# Editing a minibinder against a Frankiales SH3 domain-containing protein

The target was a histone acetyltransferase Rv0428c-like SH3 domain-containing protein from Frankiales, possibly just one domain of it. The site was a face of β-strands and neighbouring loops, where basic side chains surrounded a hydrophobic patch beside a proline-rich stretch.

Target sequence: MGAADQPGVTYSLSLGPSDVGARVVVRRRLPAGGLGDLLGELRRWDAEAVVVRDRHGTDHDVRPADVVAGKRVPPPPARRGQPL

Starting binder, an 84-residue minibinder: SPEAAERHLRTLEGYADAPGDYEMFMKALYTIELDVETGLPESFSRDIPLRIYRLLERLRREEDFGPENERIYEEVRRVYERAL

Structure prediction before any mutation:
């Protein structure tokens, strides 16, 4: 609320449909209150859902209205045989 | 929340003691970066730069960790600069 009145605070949410396939961190509101973060591959970003797949292959669906911040992050350093 | 930020800082510090879970470390680091960008209670925010600096000093001493640690060092330094 108050943070939204400040220039640049919400600019850290720079993700969109063009970031599908990239590694990201997404911060979203939790049903029980508070915020939680997801790190993984962005699988979907549209009006109906934001989906992040974690390192275990689990898809986490997030309502777009619950997303409050996010950014692309670098892939892990190269290690042969590990999924990116 | 101050409790969540403290948990994430302990995760970062624990990696320096027992490296092994790169993705958990990077998640905690990017979470702290988001906390810095969105503002934290002033008293807690003062501790973040010092604890990140101490982590940088520890990582510098472990320069032979290979490409994961080089990436970790670069990212931690970048977050430190954002926290100043």
């Amino acid at each position: 609320m108050g943070a939204a009145d400040q220039p640049g605070v919400t600019y850290s949410l720079s993700l969109g449909p063009s970031d599908v396939g990239a590694r990201v961190v997404v911060r979203r509101r939790l049903p029980a209150g508070g915020l939680g973060d997801l790190l993984g591959e962005l699988r979907r970003w549209d009006a109906e859902a934001v989906v992040v797949r974690d390192r275990h292959g689990t898809d986490h669906d997030v309502r777009p209205a619950d997303v409050v911040a996010g950014k692309r992050v670098p892939p892990p350093p190269a290690r042969r045989g590990q999924p990116l | 929340s101050p409790e969540a930020a403290e948990r994430h800082l302990r995760t970062l510090e624990g990696y320096a003691d027992a490296p092994g879970d790169y993705e958990m470390f990077m998640k905690a680091l990017y979470t702290i970066e988001l906390d810095v960008e969105t503002g934290l209670p002033e008293s807690f925010s003062r501790d973040i730069p010092l604890r990140i600096y101490r982590l940088l000093e520890r990582l510098r001493r472990e320069e032979d960790f290979g490409p994961e640690n080089e990436r970790i060092y670069e990212e931690v330094r970048r977050v430190y600069e954002r926290a100043l």

Nothing was measured at the bench: both the structures and the binding changes were computed.

The starting binder met the target mostly through helix 2, with help from the preceding loop and helix 4. In each round a script edited the best binder so far, which I'll call the reference. Edited positions always belong to the binder.

## Helix 2 and the target's strands

Round 1 changed Glu23 to Leu. The glutamate, on helix 2, had formed a salt bridge with target Arg23 and rested against target Arg55. The edit left the binder a weaker one in the prediction. It could not be placed reliably, so I can only infer that leucine sat poorly between those charged side chains.

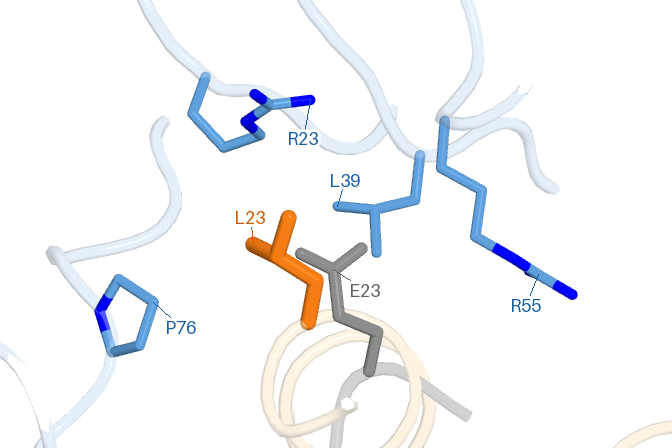
Glu23 to Leu near target Arg23, Leu39, Arg55 and Pro76, with the old side chain gray, the new one orange and target residues blue. Each close-up shows one of several predicted models, with close polar atoms joined by dashes; the text counts only contacts that most of the models share.

Round 2 combined Glu23 to Asp with two helix 4 edits, Pro67 to Met and Glu68 to Arg. Glu23 had paired with target Arg23, Pro67 had no lasting contact, and Glu68 had leaned on target Pro77. The variant behaved as a compromised binder in the model. Its placement was uncertain, and no one edit could be blamed, though adding arginine opposite a basic surface may have hurt.

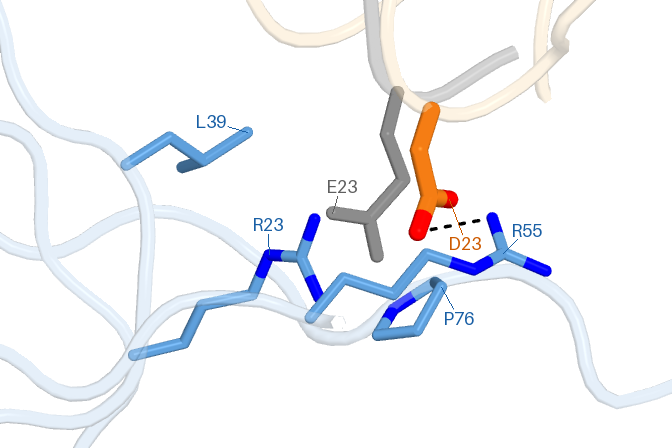
Glu23 to Asp, with target Arg23, Leu39, Arg55 and Pro76.

Round 3 tried Asp21 to Lys, Glu23 to Ile and Tyr30 to Glu. Loop residue Asp21 and Glu23 had bridged to target Arg55 and Arg23 respectively, while Tyr30, on helix 2, had covered target Val25, Val73 and Pro74. The predicted interaction lost strength against the reference. No dependable pose emerged, plausibly because the set removed both acids and put a charge on a hydrophobic patch.

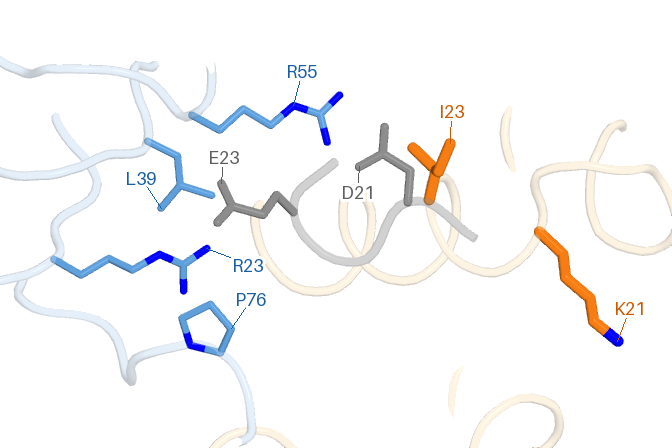
Glu23 to Ile and Asp21 to Lys, overlaid on the reference pose, with target Arg23, Leu39, Arg55 and Pro76.

Round 4 changed only Tyr30 to Phe, taking the hydroxyl off the ring that lay on the target's valines and Pro74. This appeared detrimental to predicted binding. The model no longer settled on a pose. Tyrosine may suit a patch with polar edges, but no hydrogen bond from its hydroxyl had been seen.

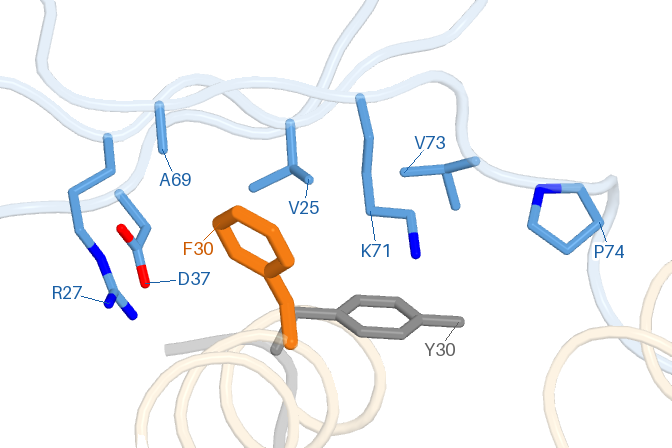
Tyr30 to Phe among target Val25, Arg27, Asp37, Ala69, Lys71, Val73 and Pro74.

Round 5 changed Glu37 to Arg, further along helix 2, where the glutamate had only grazed target Ser12. The computed outcome was a loss of binding. There were no trustworthy contacts to inspect, but repulsion from nearby target Lys71 was a reasonable guess.

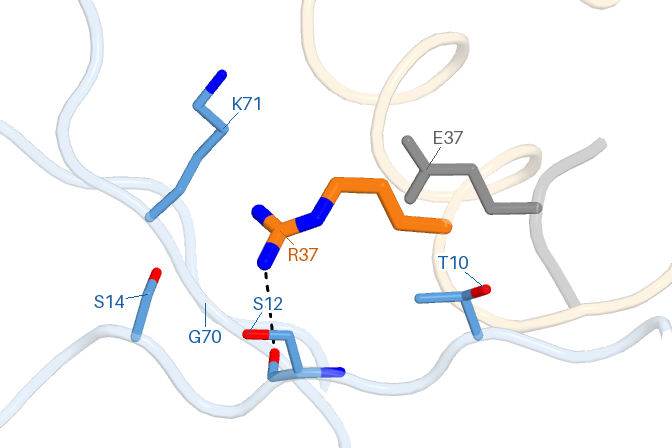
Glu37 to Arg, with target Thr10, Ser12, Ser14, Gly70 and Lys71.

## Helix 3, the loops and the flanks of helix 2

Round 6 changed Glu57 to Leu on helix 3, at a position with no regular target contact. The edit left the binder a much stronger one in the prediction, and this became the reference. Leu57 stayed off the target too. Elsewhere, binder Pro67 picked up target Pro77, and binder Tyr30 let go of target Pro74. Those contacts hardly explained the gain; leucine may have stabilised the binder's own helices.

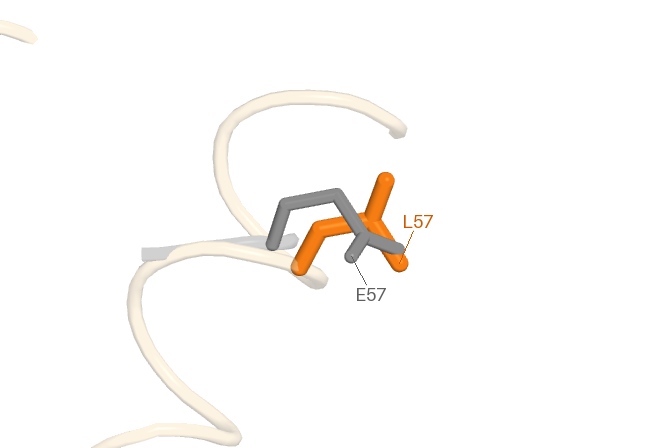
Glu57 to Leu, with no target residue close enough to draw.

Round 7 changed Glu23 to Asn, again at the acid facing target Arg23 and Arg55. The variant behaved as a severely compromised binder in the model. Asn23 still touched Arg55, but offered Arg23 a hydrogen bond in place of the salt bridge. Binder Glu68 gained target Arg79, while binder Glu75 lost target Pro74. Perhaps asparagine, which is also poor at forming helices, kept the cost of burying a polar group without the charge pairing.

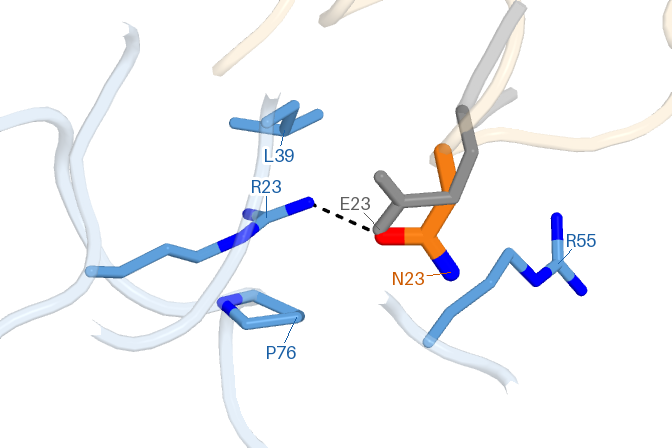
Glu23 to Asn, with target Arg23, Leu39, Arg55 and Pro76.

Round 8 changed Glu42 to Arg, in a loop where it had made no persistent target contact. The predicted interaction lost a great deal of strength against the reference. The docking became uncertain, leaving no contacts to explain why. A less favorable charge balance with the basic target was one possibility.

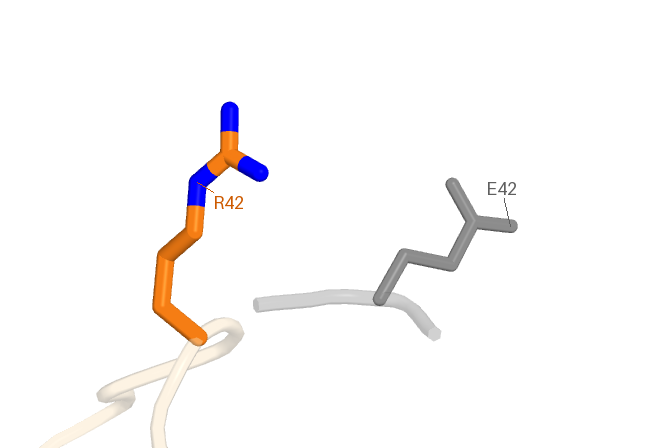
Glu42 to Arg, overlaid on the reference pose, with no target residue in drawing range.

Round 9 changed Glu37 to Asp. In the current reference, Glu37 both lay against target Lys71 and formed a salt bridge with it. The edit appeared strongly detrimental to predicted binding. Asp37 kept the bridge but packed against target Tyr11 instead. Binder Tyr30 traded target Leu39 for Pro74, and binder Thr38 and Pro67 lost target Tyr11 and Pro77 respectively. I inferred that glutamate's reach mattered as well as its charge.

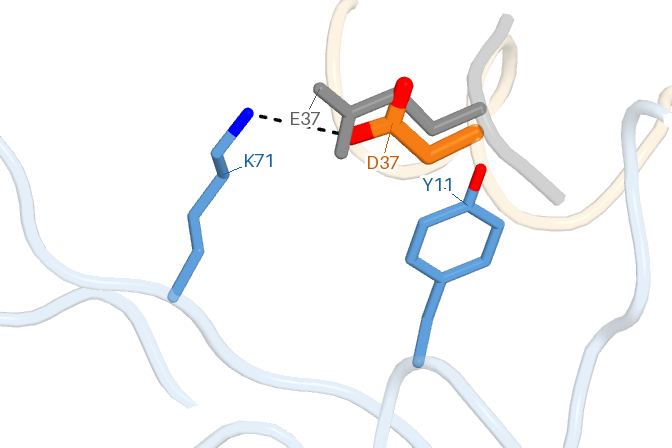
Glu37 to Asp, with target Tyr11 and Lys71.

Round 10 combined Ala18 to Met in a loop, Glu37 to Ala, and Pro49 to Lys on helix 3. Only Glu37, the partner of target Lys71, had been in steady contact. The computed outcome was a loss of binding. The pose shifted, Ala37 merely brushed target Tyr11, and binder Glu33 stopped packing against Lys71. Met18 and Lys49 stayed clear of the target. A looser grip on Lys71 was the likely cause, though untested on its own.

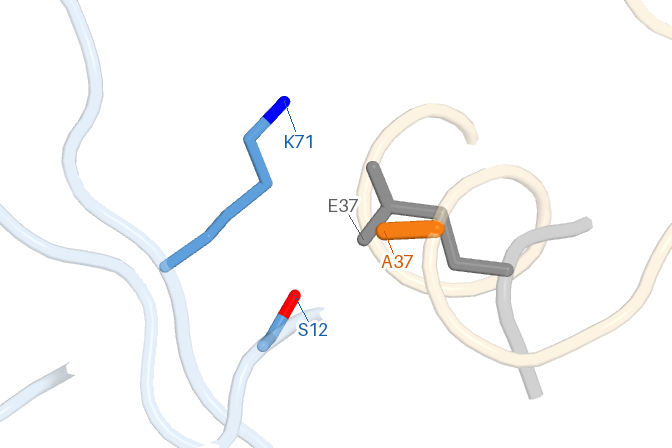
Glu37 to Ala, with target Ser12 and Lys71.

Round 11 combined Phe25 to Lys on helix 2, Pro41 to Val in a loop, and Pro49 to Lys. None of the old residues had consistently touched the target. Together they left the binder a stronger one in the prediction, and all were carried into the new reference.

The replacements made no steady contacts either, but the pose moved. Binder Tyr22 and loop residue Glu63 reached target Arg80, by packing and a salt bridge respectively, and binder Tyr30 regained target Pro74. Binder Thr38 and Pro67 lost their packing, and binder Arg71 lost its hydrogen bond to the backbone of target Pro75. The effect was presumably indirect, and no single edit could take the credit.

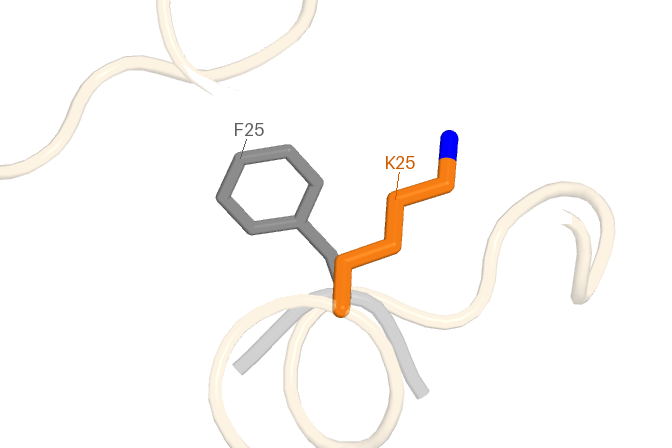
Phe25 to Lys, with no target residue near enough to show.

## The contacts around target Arg27, Lys71 and Arg23

Round 12 changed Asp35 to Tyr, replacing the helix 2 acid that had paired with target Arg27. The variant behaved as a badly compromised binder in the model. It found no convincing pose. Tyrosine can stack on arginine, but here the lost charge, the added bulk or both probably outweighed that.

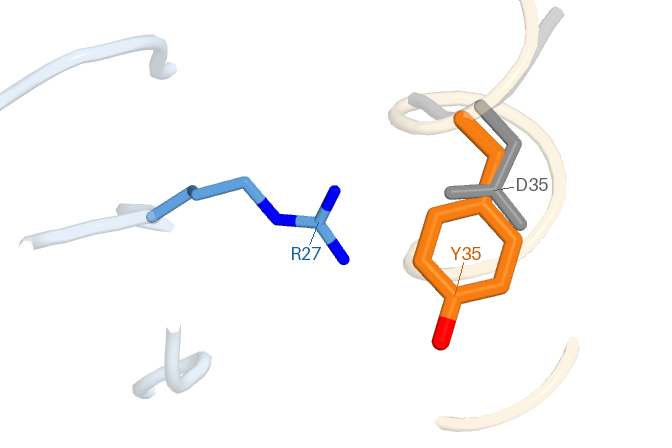
Asp35 to Tyr beside target Arg27.

Round 13 tried Asp21 to Glu, Glu33 to Asp and Glu68 to Ile. Asp21 had bridged to target Arg55, Glu33 on helix 2 had packed and paired with target Lys71, and Glu68 now rested on target Pro74. The predicted interaction lost strength against the reference. Both salt bridges survived and Ile68 still touched Pro74, but Asp33 no longer packed against Lys71. Binder Leu34 gained Lys71, and binder Asn69 lost Pro74. The shorter acid may have contributed, though its effect was not isolated.

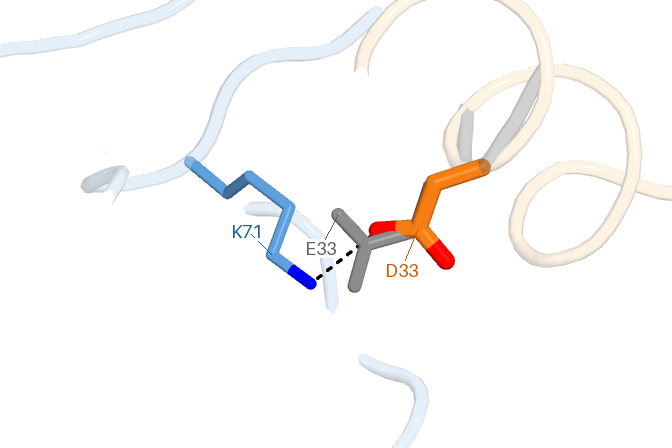
Glu33 to Asp with target Lys71, the reference binder overlaid on the new pose.

Round 14 combined Glu23 to Ala, Thr31 to Ser and Leu40 to Ile. Glu23 had paired with target Arg23 and touched target Leu39 and Arg55. Thr31, on helix 2, had hydrogen-bonded to target Asp37 and, through backbone, to target Arg27. Loop residue Leu40 had skimmed target Arg27 and Leu35.

The set appeared inconsequential for predicted binding and was not kept. Ala23 retained only Arg55, Ser31 preserved both hydrogen bonds, and Ile40 just brushed Arg27. So the bridge to Arg23 was dispensable in this setting, perhaps because alanine is small and favors helices, or because other edits compensated.

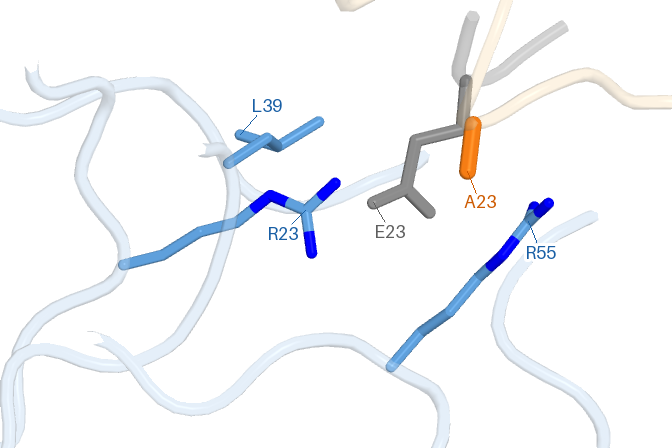
Glu23 to Ala, with target Arg23, Leu39 and Arg55.

## Helix 4, helix 1 and the target's proline-rich loop

Round 15 tested Glu68 to Ile alone, where the glutamate had rested on target Pro74. The computed outcome was a loss of binding. Ile68 kept that contact and binder Leu34 gained target Lys71, but binder Tyr22 and Glu63 both lost target Arg80. The β-branched side chain may have fitted this helix position awkwardly.

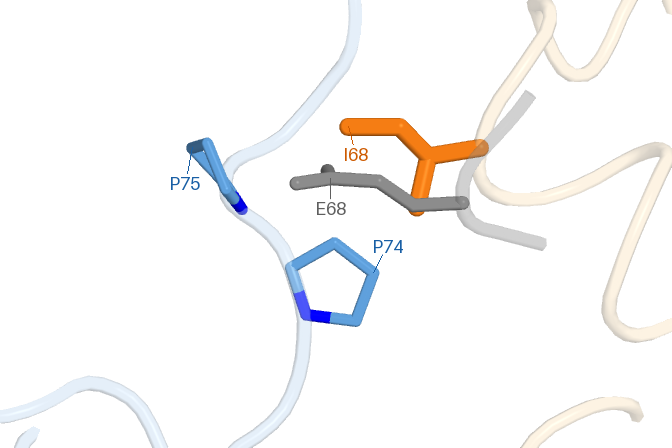
Glu68 to Ile, with target Pro74 and Pro75.

Round 16 changed His8 to Tyr on helix 1, which had only glancing contact with target Arg27. The edit left the binder a weaker one in the prediction. Tyr8 touched Arg27 just as lightly, so the contacts did not account for the drop.

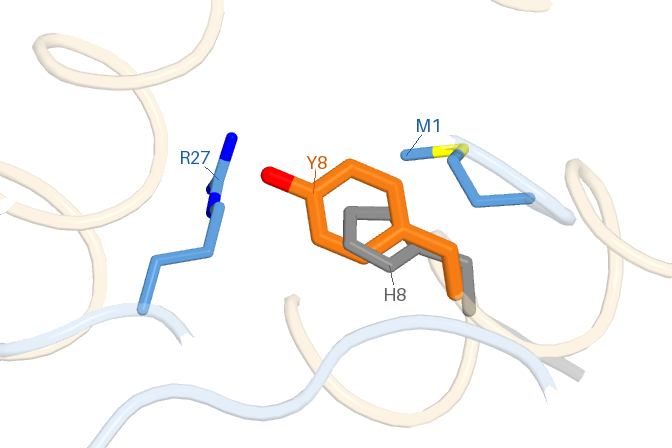
His8 to Tyr, with target Met1 and Arg27.

Round 17 changed Glu68 to Met, again opposite target Pro74. The variant behaved as a binder equivalent to the reference in the model, and was not adopted. Met68 spanned target Pro74 and Pro75, while the contacts with target Arg80 disappeared, as they had with isoleucine. Methionine's flexible, unbranched chain may have recovered enough packing to break even.

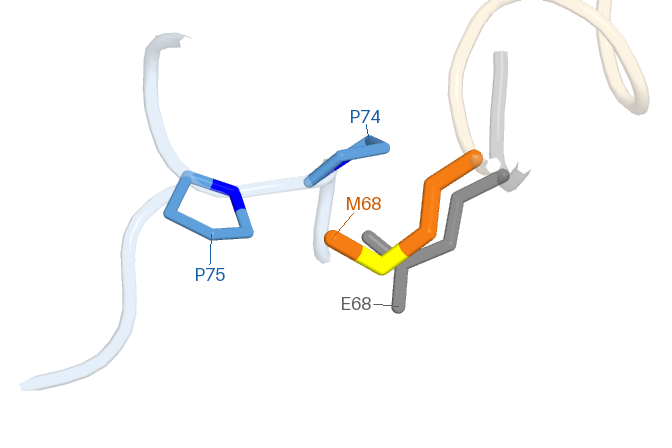
Glu68 to Met, with target Pro74 and Pro75.

Round 18 combined Tyr30 to Phe, Glu33 to Asp and Asn69 to Phe. Tyr30 had covered target Val25, Leu39, Val73 and Pro74, Glu33 had packed and paired with target Lys71, and Asn69 on helix 4 had touched Pro74. The predicted interaction lost strength against the reference.

Phe30 kept the same partners, Asp33 kept only the salt bridge, and Phe69 extended to target Pro75. Binder Thr38 and Leu40 gained backbone-mediated hydrogen bonds with target Thr10 and Gly8. The extra contacts evidently did not pay. Phe30 and Asp33 were suspects from earlier rounds, but the blame could not be divided.

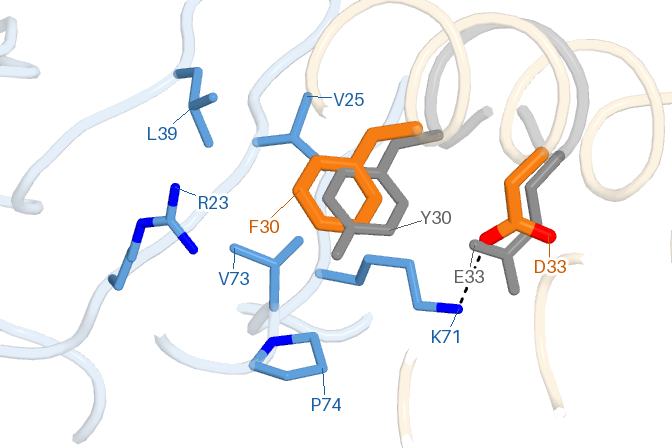
Tyr30 to Phe and Glu33 to Asp, with target Arg23, Val25, Leu39, Lys71, Val73 and Pro74.

## The whole interface

The best design came from round 11, carrying Glu57 to Leu, Phe25 to Lys, Pro41 to Val and Pro49 to Lys. It was predicted to bind far better than the start, with a confidently modelled interface.

Final binder: SPEAAERHLRTLEGYADAPGDYEMKMKALYTIELDVETGLVESFSRDIKLRIYRLLLRLRREEDFGPENERIYEEVRRVYERAL

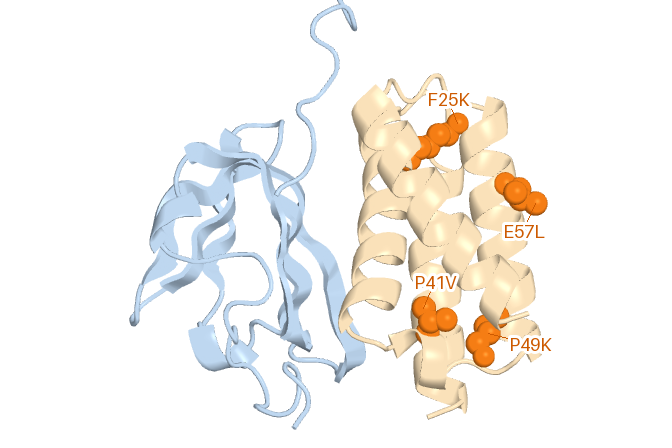
The final complex, target pale blue and binder pale orange, with side chains that differ from the start as orange spheres.

The predictions favored a helix 2 with a hydrophobic centre and acidic flanks. Binder Tyr30 covered the target's valine patch, with binder Leu34 alongside. Binder Asp21, Asp35 and Glu63 met target Arg55, Arg27 and Arg80 respectively, while the long acids Glu33 and Glu37 held target Lys71. Binder Lys27 and Thr31 hydrogen-bonded to target Asp37. Binder Tyr22, Glu68, Asn69 and Ile72 lined the proline-rich loop.

Binder position 23 suited glutamate or, in one combination, alanine, but not leucine or asparagine. Position 31 accepted serine in that same combination, and position 68 tolerated methionine but not isoleucine.

The predictions argued against turning acids into arginines, shortening the acids at target Lys71, replacing binder Asp35 with tyrosine, or removing the hydroxyl of binder Tyr30. Every retained edit lay outside the steady contacts, so the computed results favored preserving this binding face and tuning the scaffold behind it.